Fitting an antibody to 8-oxo-dGTP diphosphatase

How do you grip a surface that mixes greasy patches with acidic side chains? Hydrophobic groups reward close cover, while charged ones give up their water reluctantly. That is the problem at this site on 8-oxo-dGTP diphosphatase from Bacteroidota.

Target: MTEVVCAIILNPESKIFAARRAPGKSFAGYWEFPGGKIEEGEKGADALQRELQEELGLDLEIGPSLHAVNWENKTGVFQLEAFICESDLEGMVLQDHDEWGWFEIEDLLEIEMMIADLALLPYLDKYLSQQ

Starting antibody Fv: VH: DVQLQESGPSLVKPSQTLSLTCSVTGDSITGKAWSWIRKFPGNRLEYMGYVRNEETTYYNPSLKSRISITRDTSKNQYYLDLNSVTTEDTATYYCANYGLGYWGQGTLVTVSA VL: DIVLTQSPATLSVTPGNSVSLSCRASQSIEMSLHWYQQKSHESPRLLIKFVYFRESGIPSRFSGSGSGTDFTLSINSVETEDFGMYFCQQGATENWTFGGGTKLEIK

A model of the two together, with the target as the first chain:
Amino acid sequence: MTEVVCAIILNPESKIFAARRAPGKSFAGYWEFPGGKIEEGEKGADALQRELQEELGLDLEIGPSLHAVNWENKTGVFQLEAFICESDLEGMVLQDHDEWGWFEIEDLLEIEMMIADLALLPYLDKYLSQQ
Amino acid sequence: DVQLQESGPSLVKPSQTLSLTCSVTGDSITGKAWSWIRKFPGNRLEYMGYVRNEETTYYNPSLKSRISITRDTSKNQYYLDLNSVTTEDTATYYCANYGLGYWGQGTLVTVSA
Amino acid sequence: DIVLTQSPATLSVTPGNSVSLSCRASQSIEMSLHWYQQKSHESPRLLIKFVYFRESGIPSRFSGSGSGTDFTLSINSVETEDFGMYFCQQGATENWTFGGGTKLEIK
């Protein structure tokens, strides 16, 4: 099983950050929550911190784990664990994405998101309604 | 509003290639993924696959050796080719966007000698 | 492949009454379950994504619930335009699959 982590970054208005994968990457043009694979010997929160620095140039405090979804494709079984983060994105420099935005859940359901990321939305919806 | 319309032959002989066109209006097909779905007699639906661009496609494993989905952005169209058809490929064929929120009207294709 | 089993195959109802349609998955799909309506001579129409998010324009009498392997589409106070086929679809894997459908017909 390949372990992947991502950040659900919320701004003070509780809008949700998503970014579009740049040309030259697999699934270019799909929107996603930023993150990546956990490397050998790495804790999930540390992997996410590294990925956020690499992809966004940000050093964010990693908040609580929201949920972990599993999916399977022809290359294997994957787990995506999402962590809540808060930021206004000051100082962000995109490295691997060519577009980004602040969204409501309704907006995310209307754009072409990665499948595993979409599967997190019911759990995020519950989280936001309880805050 | 996005509209999709299937076109192509209604009758195909066994062993031939079934070729269909989906014409998209109201939006550009560039930068988005586009699907083919079919409905067999008896109300069984099968997701066939999608195309996003020449390097990013998905094909249902049950069809992988026979199916090709391609596009022509200058015509704002995408295409289904299904090779070596049999009578079991008789179905209503639909084009749709990736999220399956917009569907064409469907075209019945009969495979018969 | 993930198999979706819909029941009942046919459901007869008098307009004004409420109904529930079942979809069961052969393995957990968490919340990646979507519902479609198809009336005679029409294309499928997406009703609900991810268990309970209604598509724009879908009346509030349609609602969804469930998680994991057991899912329900509920229609409160069925109207005459609601008769037709209903399909569930899973998007948890790259190989999307549909259920066999439930026919909703007038009693």

All structures and effects here come from computer prediction, not measurement. Each variant is compared with the parent, the best design so far. Numbering is sequential along each chain, and binder residues are marked heavy or light.

1. Problem: Light G91, in CDR-L3, only grazes target I115. Would G91→S hurt binding? Solution: No, it is predicted to help, and this variant becomes the parent. Serine also just brushes I115, so contacts don't explain the gain. It may steady the loop.

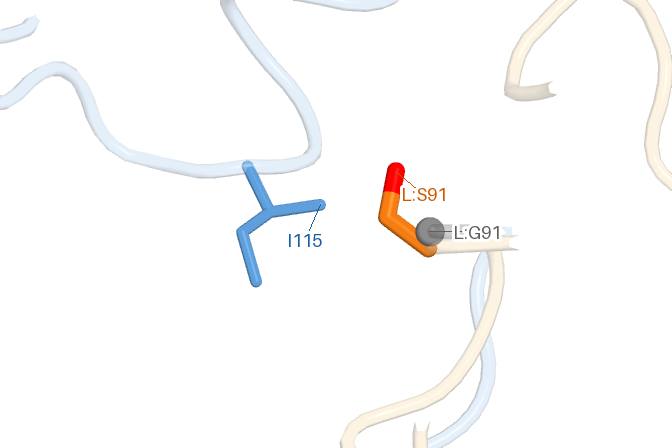
Light G91→S beside target I115, with the old residue gray, the new one orange and the target blue. Here and below, any dashes link polar atoms that lie close in one sampled model; the text goes by what most predictions agree on, which may be fewer bonds.

2. Problem: Heavy A33, in CDR-H1, lightly touches target Y30 and E112. Any binding benefit from A33→K? Solution: None. It is a predicted liability. Lysine lies against target F27 and Y30, where a long, charged side chain probably fits poorly.

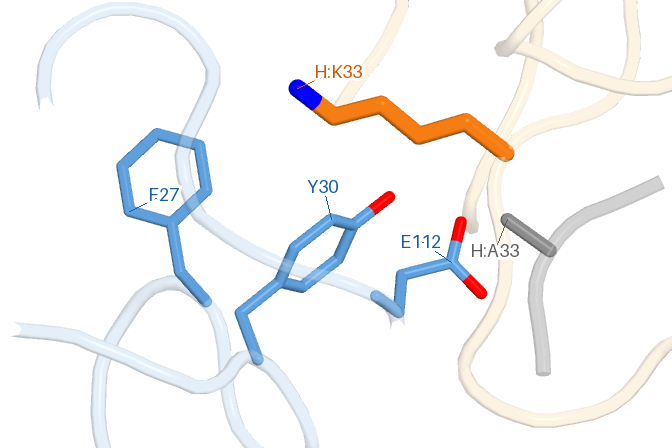
Heavy A33→K with target F27, Y30 and E112.

3. Problem: Light Y52, in CDR-L2, rests on target P122 and hydrogen-bonds to its backbone and to D125. Does Y52→D improve binding? Solution: No, predicted binding is far worse. Aspartate holds no lasting contact, and new heavy-chain contacts with target F27 and K74 don't compensate. Likely it uncovers the proline while putting negative charge near D125.

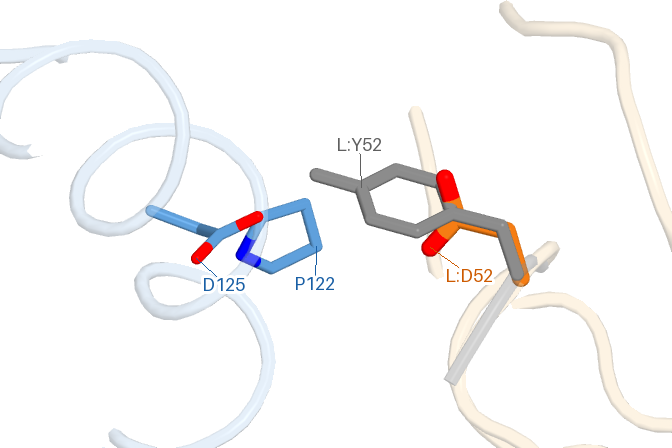
Light Y52→D with target P122 and D125.

4. Problem: Light E55, in CDR-L2, has no consistent target contact. Would E55→K weaken the grip? Solution: No real effect is predicted, and the parent stays. Lysine just reaches target E110, probably too loosely for the opposite charges to matter.

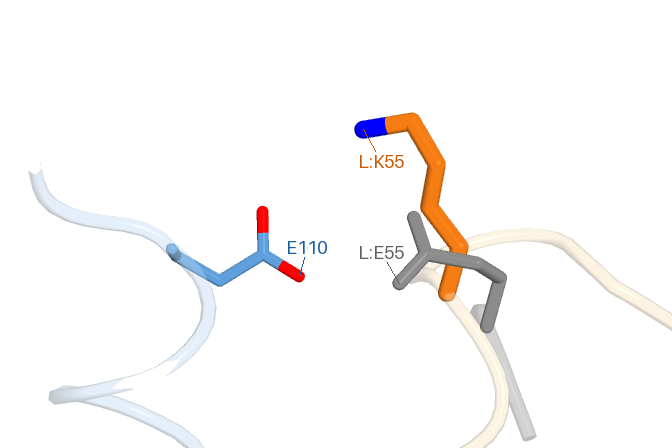
Light E55→K with target E110.

5. Problem: Light E30, in CDR-L1, hydrogen-bonds to target H67 and Y123. Is anything gained from E30→D? Solution: Yes, a predicted benefit, giving a new parent. Aspartate keeps both bonds and nestles against Y123, while light E94 gains contact with target W71. The shorter side chain may seat the same charge more snugly.

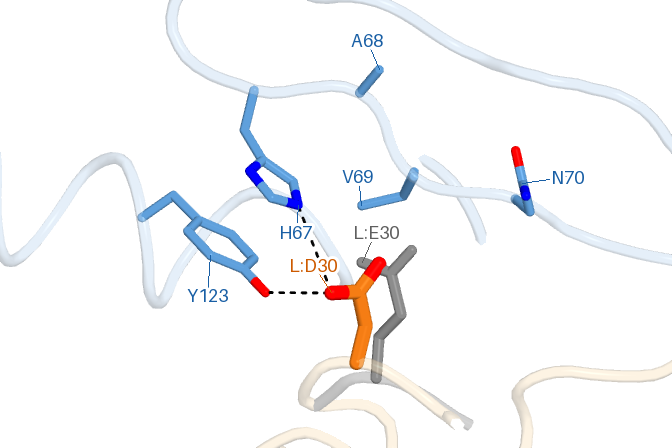
Light E30→D with target H67 and Y123.

6. Problem: Light D30 now holds those bonds to target H67 and Y123. Does D30→N improve binding? Solution: No, the prediction is much worse. Asparagine loses both and only skims the surface, and light A92 loses its backbone bond to target E72. The two side chains are nearly the same size, so the carboxylate seems to be what counts.

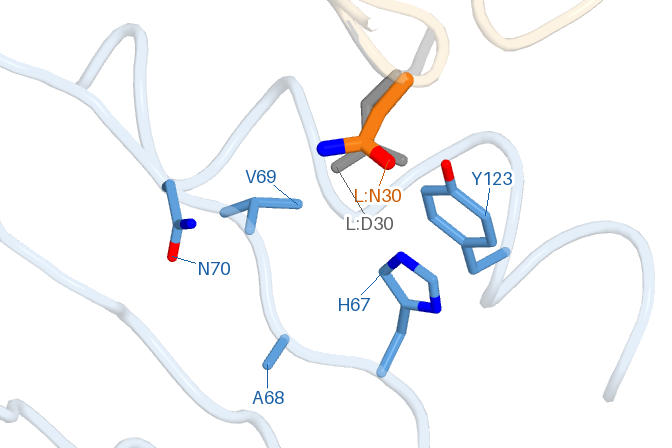
Light D30→N with target H67, V69, N70 and Y123.

7. Problem: Heavy R52, in CDR-H2, leans on target Y30, and light T93, in CDR-L3, on target E72. Would heavy R52→H with light T93→S hurt? Solution: No, the pair should help, and becomes the parent. Histidine contacts target F27, A28 and Y30 and bonds to the A28 backbone, while serine stays on E72. Heavy A33 and Y50 also meet F27, though light E94 loses a bond to target K74. A compact ring may suit this aromatic patch, but neither substitution is tested alone.

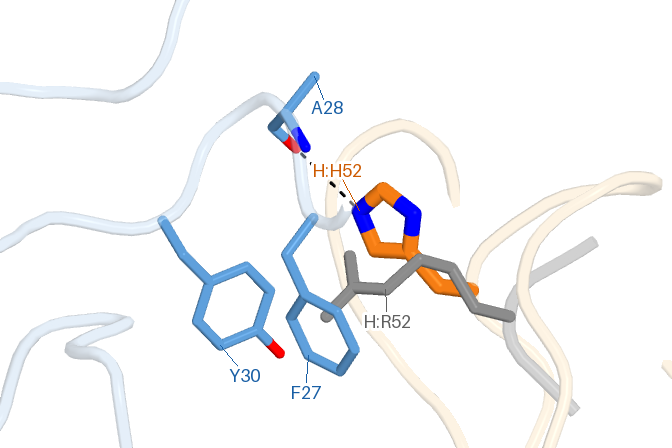
Heavy R52→H with target F27, A28 and Y30.

8. Problem: Heavy A33 now touches target F27 and bonds through its backbone to Y30. Light S32, in CDR-L1, grazes target A119. Any benefit from heavy A33→I with light S32→H? Solution: None. A large loss is predicted. Isoleucine adds contact with Y30, and histidine meets A119 and bonds to the target's N70 backbone. But heavy H52, heavy Y98 and light S91 lose their packing on target Y30, F27 and I115, respectively. Extra bulk at either position may push the neighbors away.

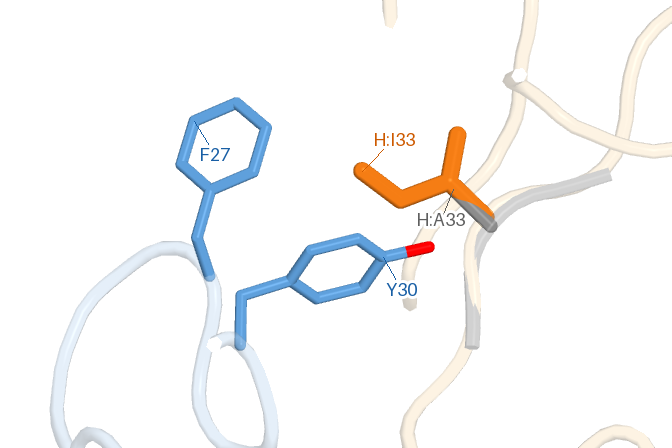
Heavy A33→I with target F27 and Y30.

9. Problem: Light S93 sits against target E72. Does S93→K improve binding? Solution: No, it is predicted to be roughly neutral. Lysine forms a salt bridge with E72, and light E94 regains its bond to the target's K74 backbone. The cost of shedding water may cancel the attraction.

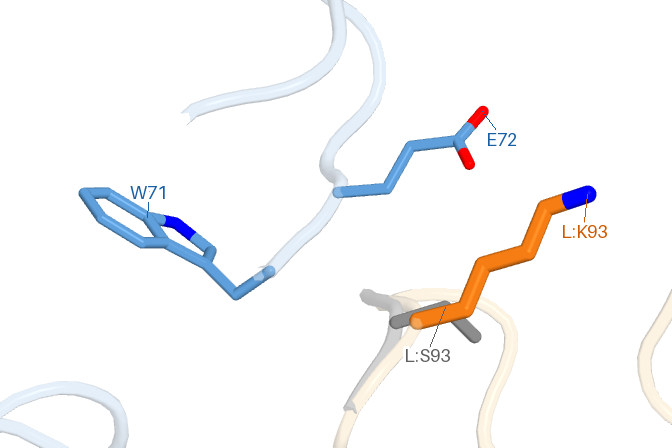
Light S93→K with target W71 and E72.

10. Problem: Heavy G31, in CDR-H1, brushes target A28, G29 and Y30. Would G31→Y hurt? Solution: No, little change is expected. Tyrosine settles on A28, probably too small a patch to repay a large ring.

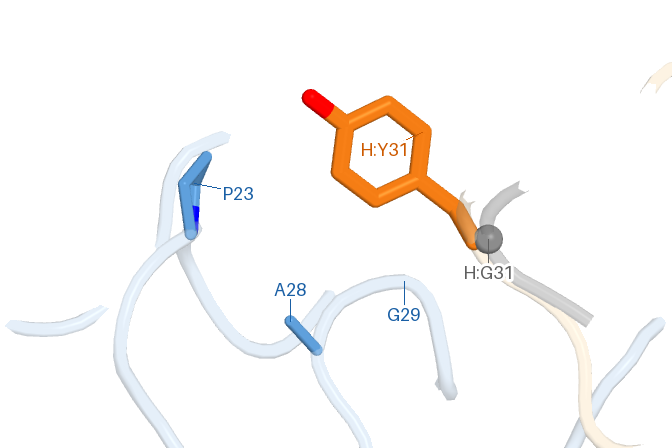
Heavy G31→Y with target A28 and G29.

11. Problem: Light A92, in CDR-L3, shares a backbone-to-backbone hydrogen bond with target E72. Any benefit from A92→S? Solution: No predicted benefit, no harm. The bond survives, presumably because it doesn't involve the side chain.

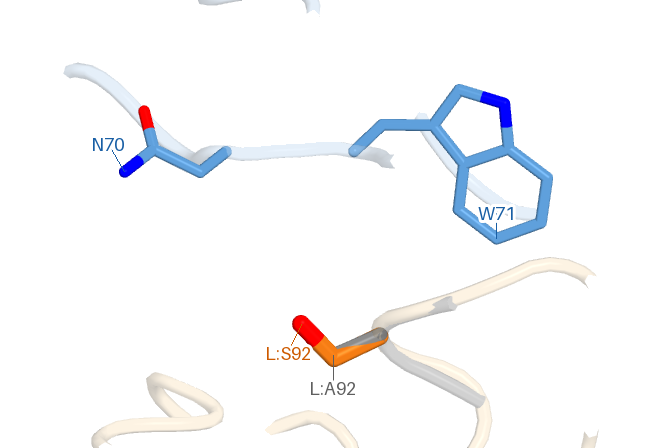
Light A92→S near target N70 and W71.

12. Problem: Heavy Y98, in CDR-H3, packs against target F27 and Y30. Light F53, in CDR-L2, covers target I105, L109, L121, P122 and D125. Does heavy Y98→F with light F53→Y improve binding? Solution: No, predicted binding is about level. Both rings keep their hydrophobic partners. Light Y53 bonds to D125 and the L121 backbone, while light Y52 loses its bonds to P122 and D125, perhaps an even trade.

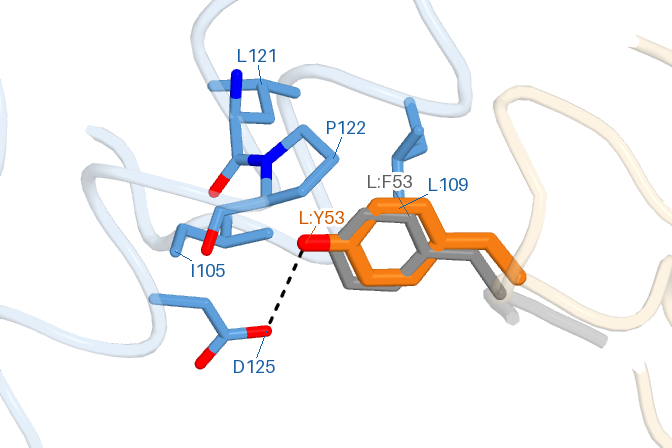
Light F53→Y with target I105, L109, L121, P122 and D125.

13. Problem: Light Y52 retains its packing and bonds at target P122 and D125, and light S93 touches target E72. Would Y52→I with S93→T hurt? Solution: No, the pair should make little difference. Isoleucine covers P122 without either hydrogen bond, and threonine stays on E72. Set beside the aspartate result, this suggests uncharged cover for the proline matters more than those bonds.

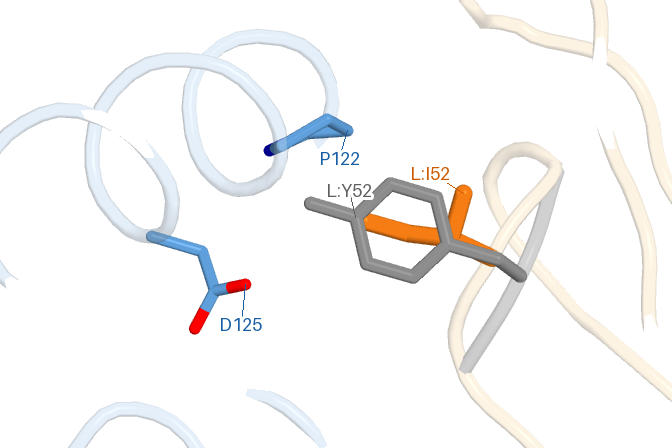
Light Y52→I with target P122 and D125.

14. Problem: Light S91 rests against target I115 in this parent. Any gain from S91→V? Solution: Neither gain nor loss is predicted. Valine keeps that contact, while light K49 stops packing on target L109. The serine hydroxyl appears dispensable.

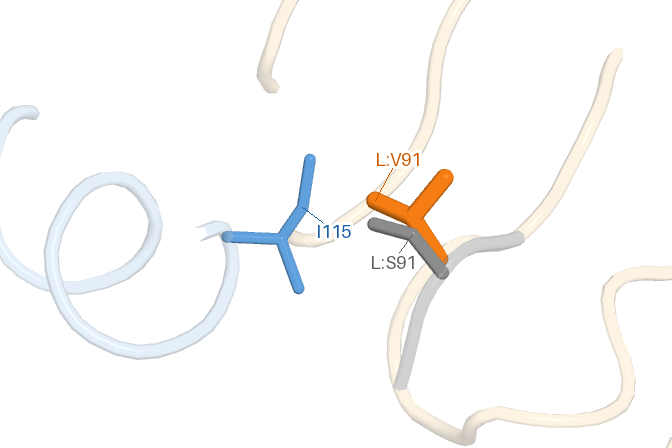
Light S91→V with target I115.

15. Problem: Light S32 makes only glancing contact with target A119. Does S32→G improve binding? Solution: No, the prediction hardly moves. Glycine loses touch with the target, and heavy Y98 picks up target I115. The serine probably contributes little.

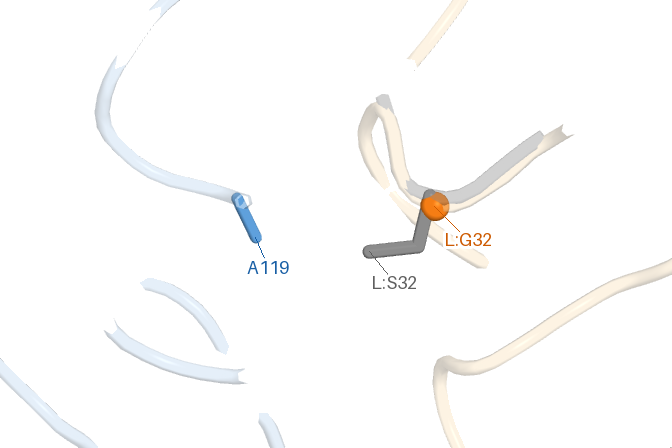
Light S32→G with target A119.

16. Problem: Light F53 spans the target patch around I105, L109 and P122, and light A92 bonds to the target's E72 backbone. Would F53→I with A92→I hurt? Solution: Yes, it is predicted to hurt. Light I53 reaches only L109. Light I92 keeps its bond and adds target N70 and W71, while light S93 leaves E72 and light E94 bonds to target K74. Losing the broad ring is a plausible cause, though the pair can't be separated.

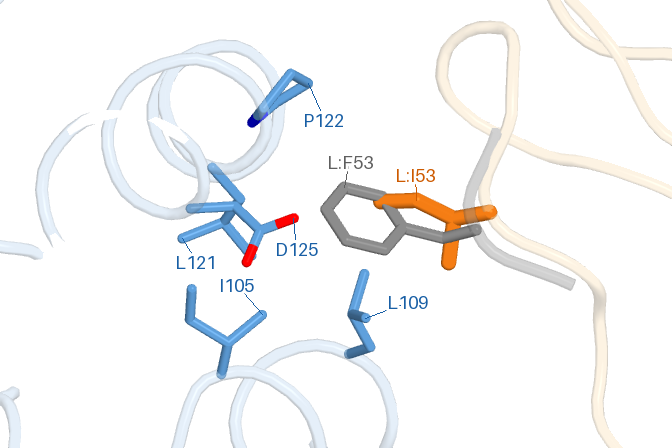
Light F53→I with target I105, L109, L121, P122 and D125.

The best design is variant 7, which carries light G91→S, E30→D and T93→S and heavy R52→H. Its interface is confidently modelled, and it is predicted to bind far better than the start.

Final design: VH: DVQLQESGPSLVKPSQTLSLTCSVTGDSITGKAWSWIRKFPGNRLEYMGYVHNEETTYYNPSLKSRISITRDTSKNQYYLDLNSVTTEDTATYYCANYGLGYWGQGTLVTVSA VL: DIVLTQSPATLSVTPGNSVSLSCRASQSIDMSLHWYQQKSHESPRLLIKFVYFRESGIPSRFSGSGSGTDFTLSINSVETEDFGMYFCQQSASENWTFGGGTKLEIK

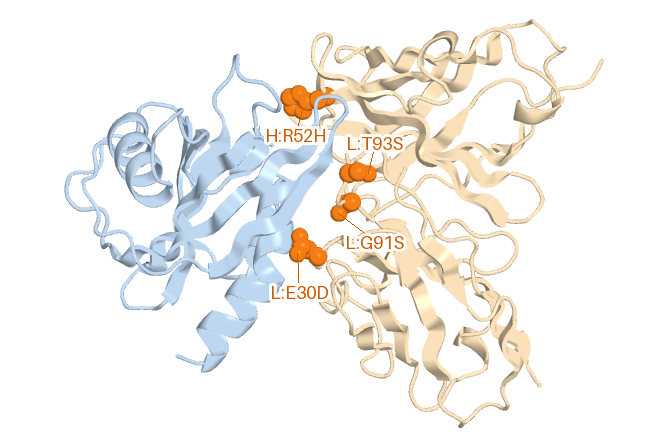
The final complex, with the target pale blue, the binder pale orange and side chains changed from the start as orange spheres.

So what does this target want? The predictions favor hydrophobic cover on its helices: an aromatic ring at light 53, an uncharged, greasy side chain at light 52, and light M31, F50 and W96 in support. Target F27 and Y30 are met by rings at heavy 50, 52 and 98, with small alanine at heavy 33. Light 91 does well with serine or valine, and light 92 and 94 hold target E72 through the backbone.

At light 30, the predictions favor a carboxylate, preferably aspartate, although its bonds to target H67 and Y123 are not among the final model's consistent contacts. They argue against asparagine there, aspartate at light 52 and lysine at heavy 33. Enlarging heavy 33 and light 32 together is also disfavored, as is isoleucine at both light 53 and 92. Lysines placed near target E72 or E110 bring no predicted gain.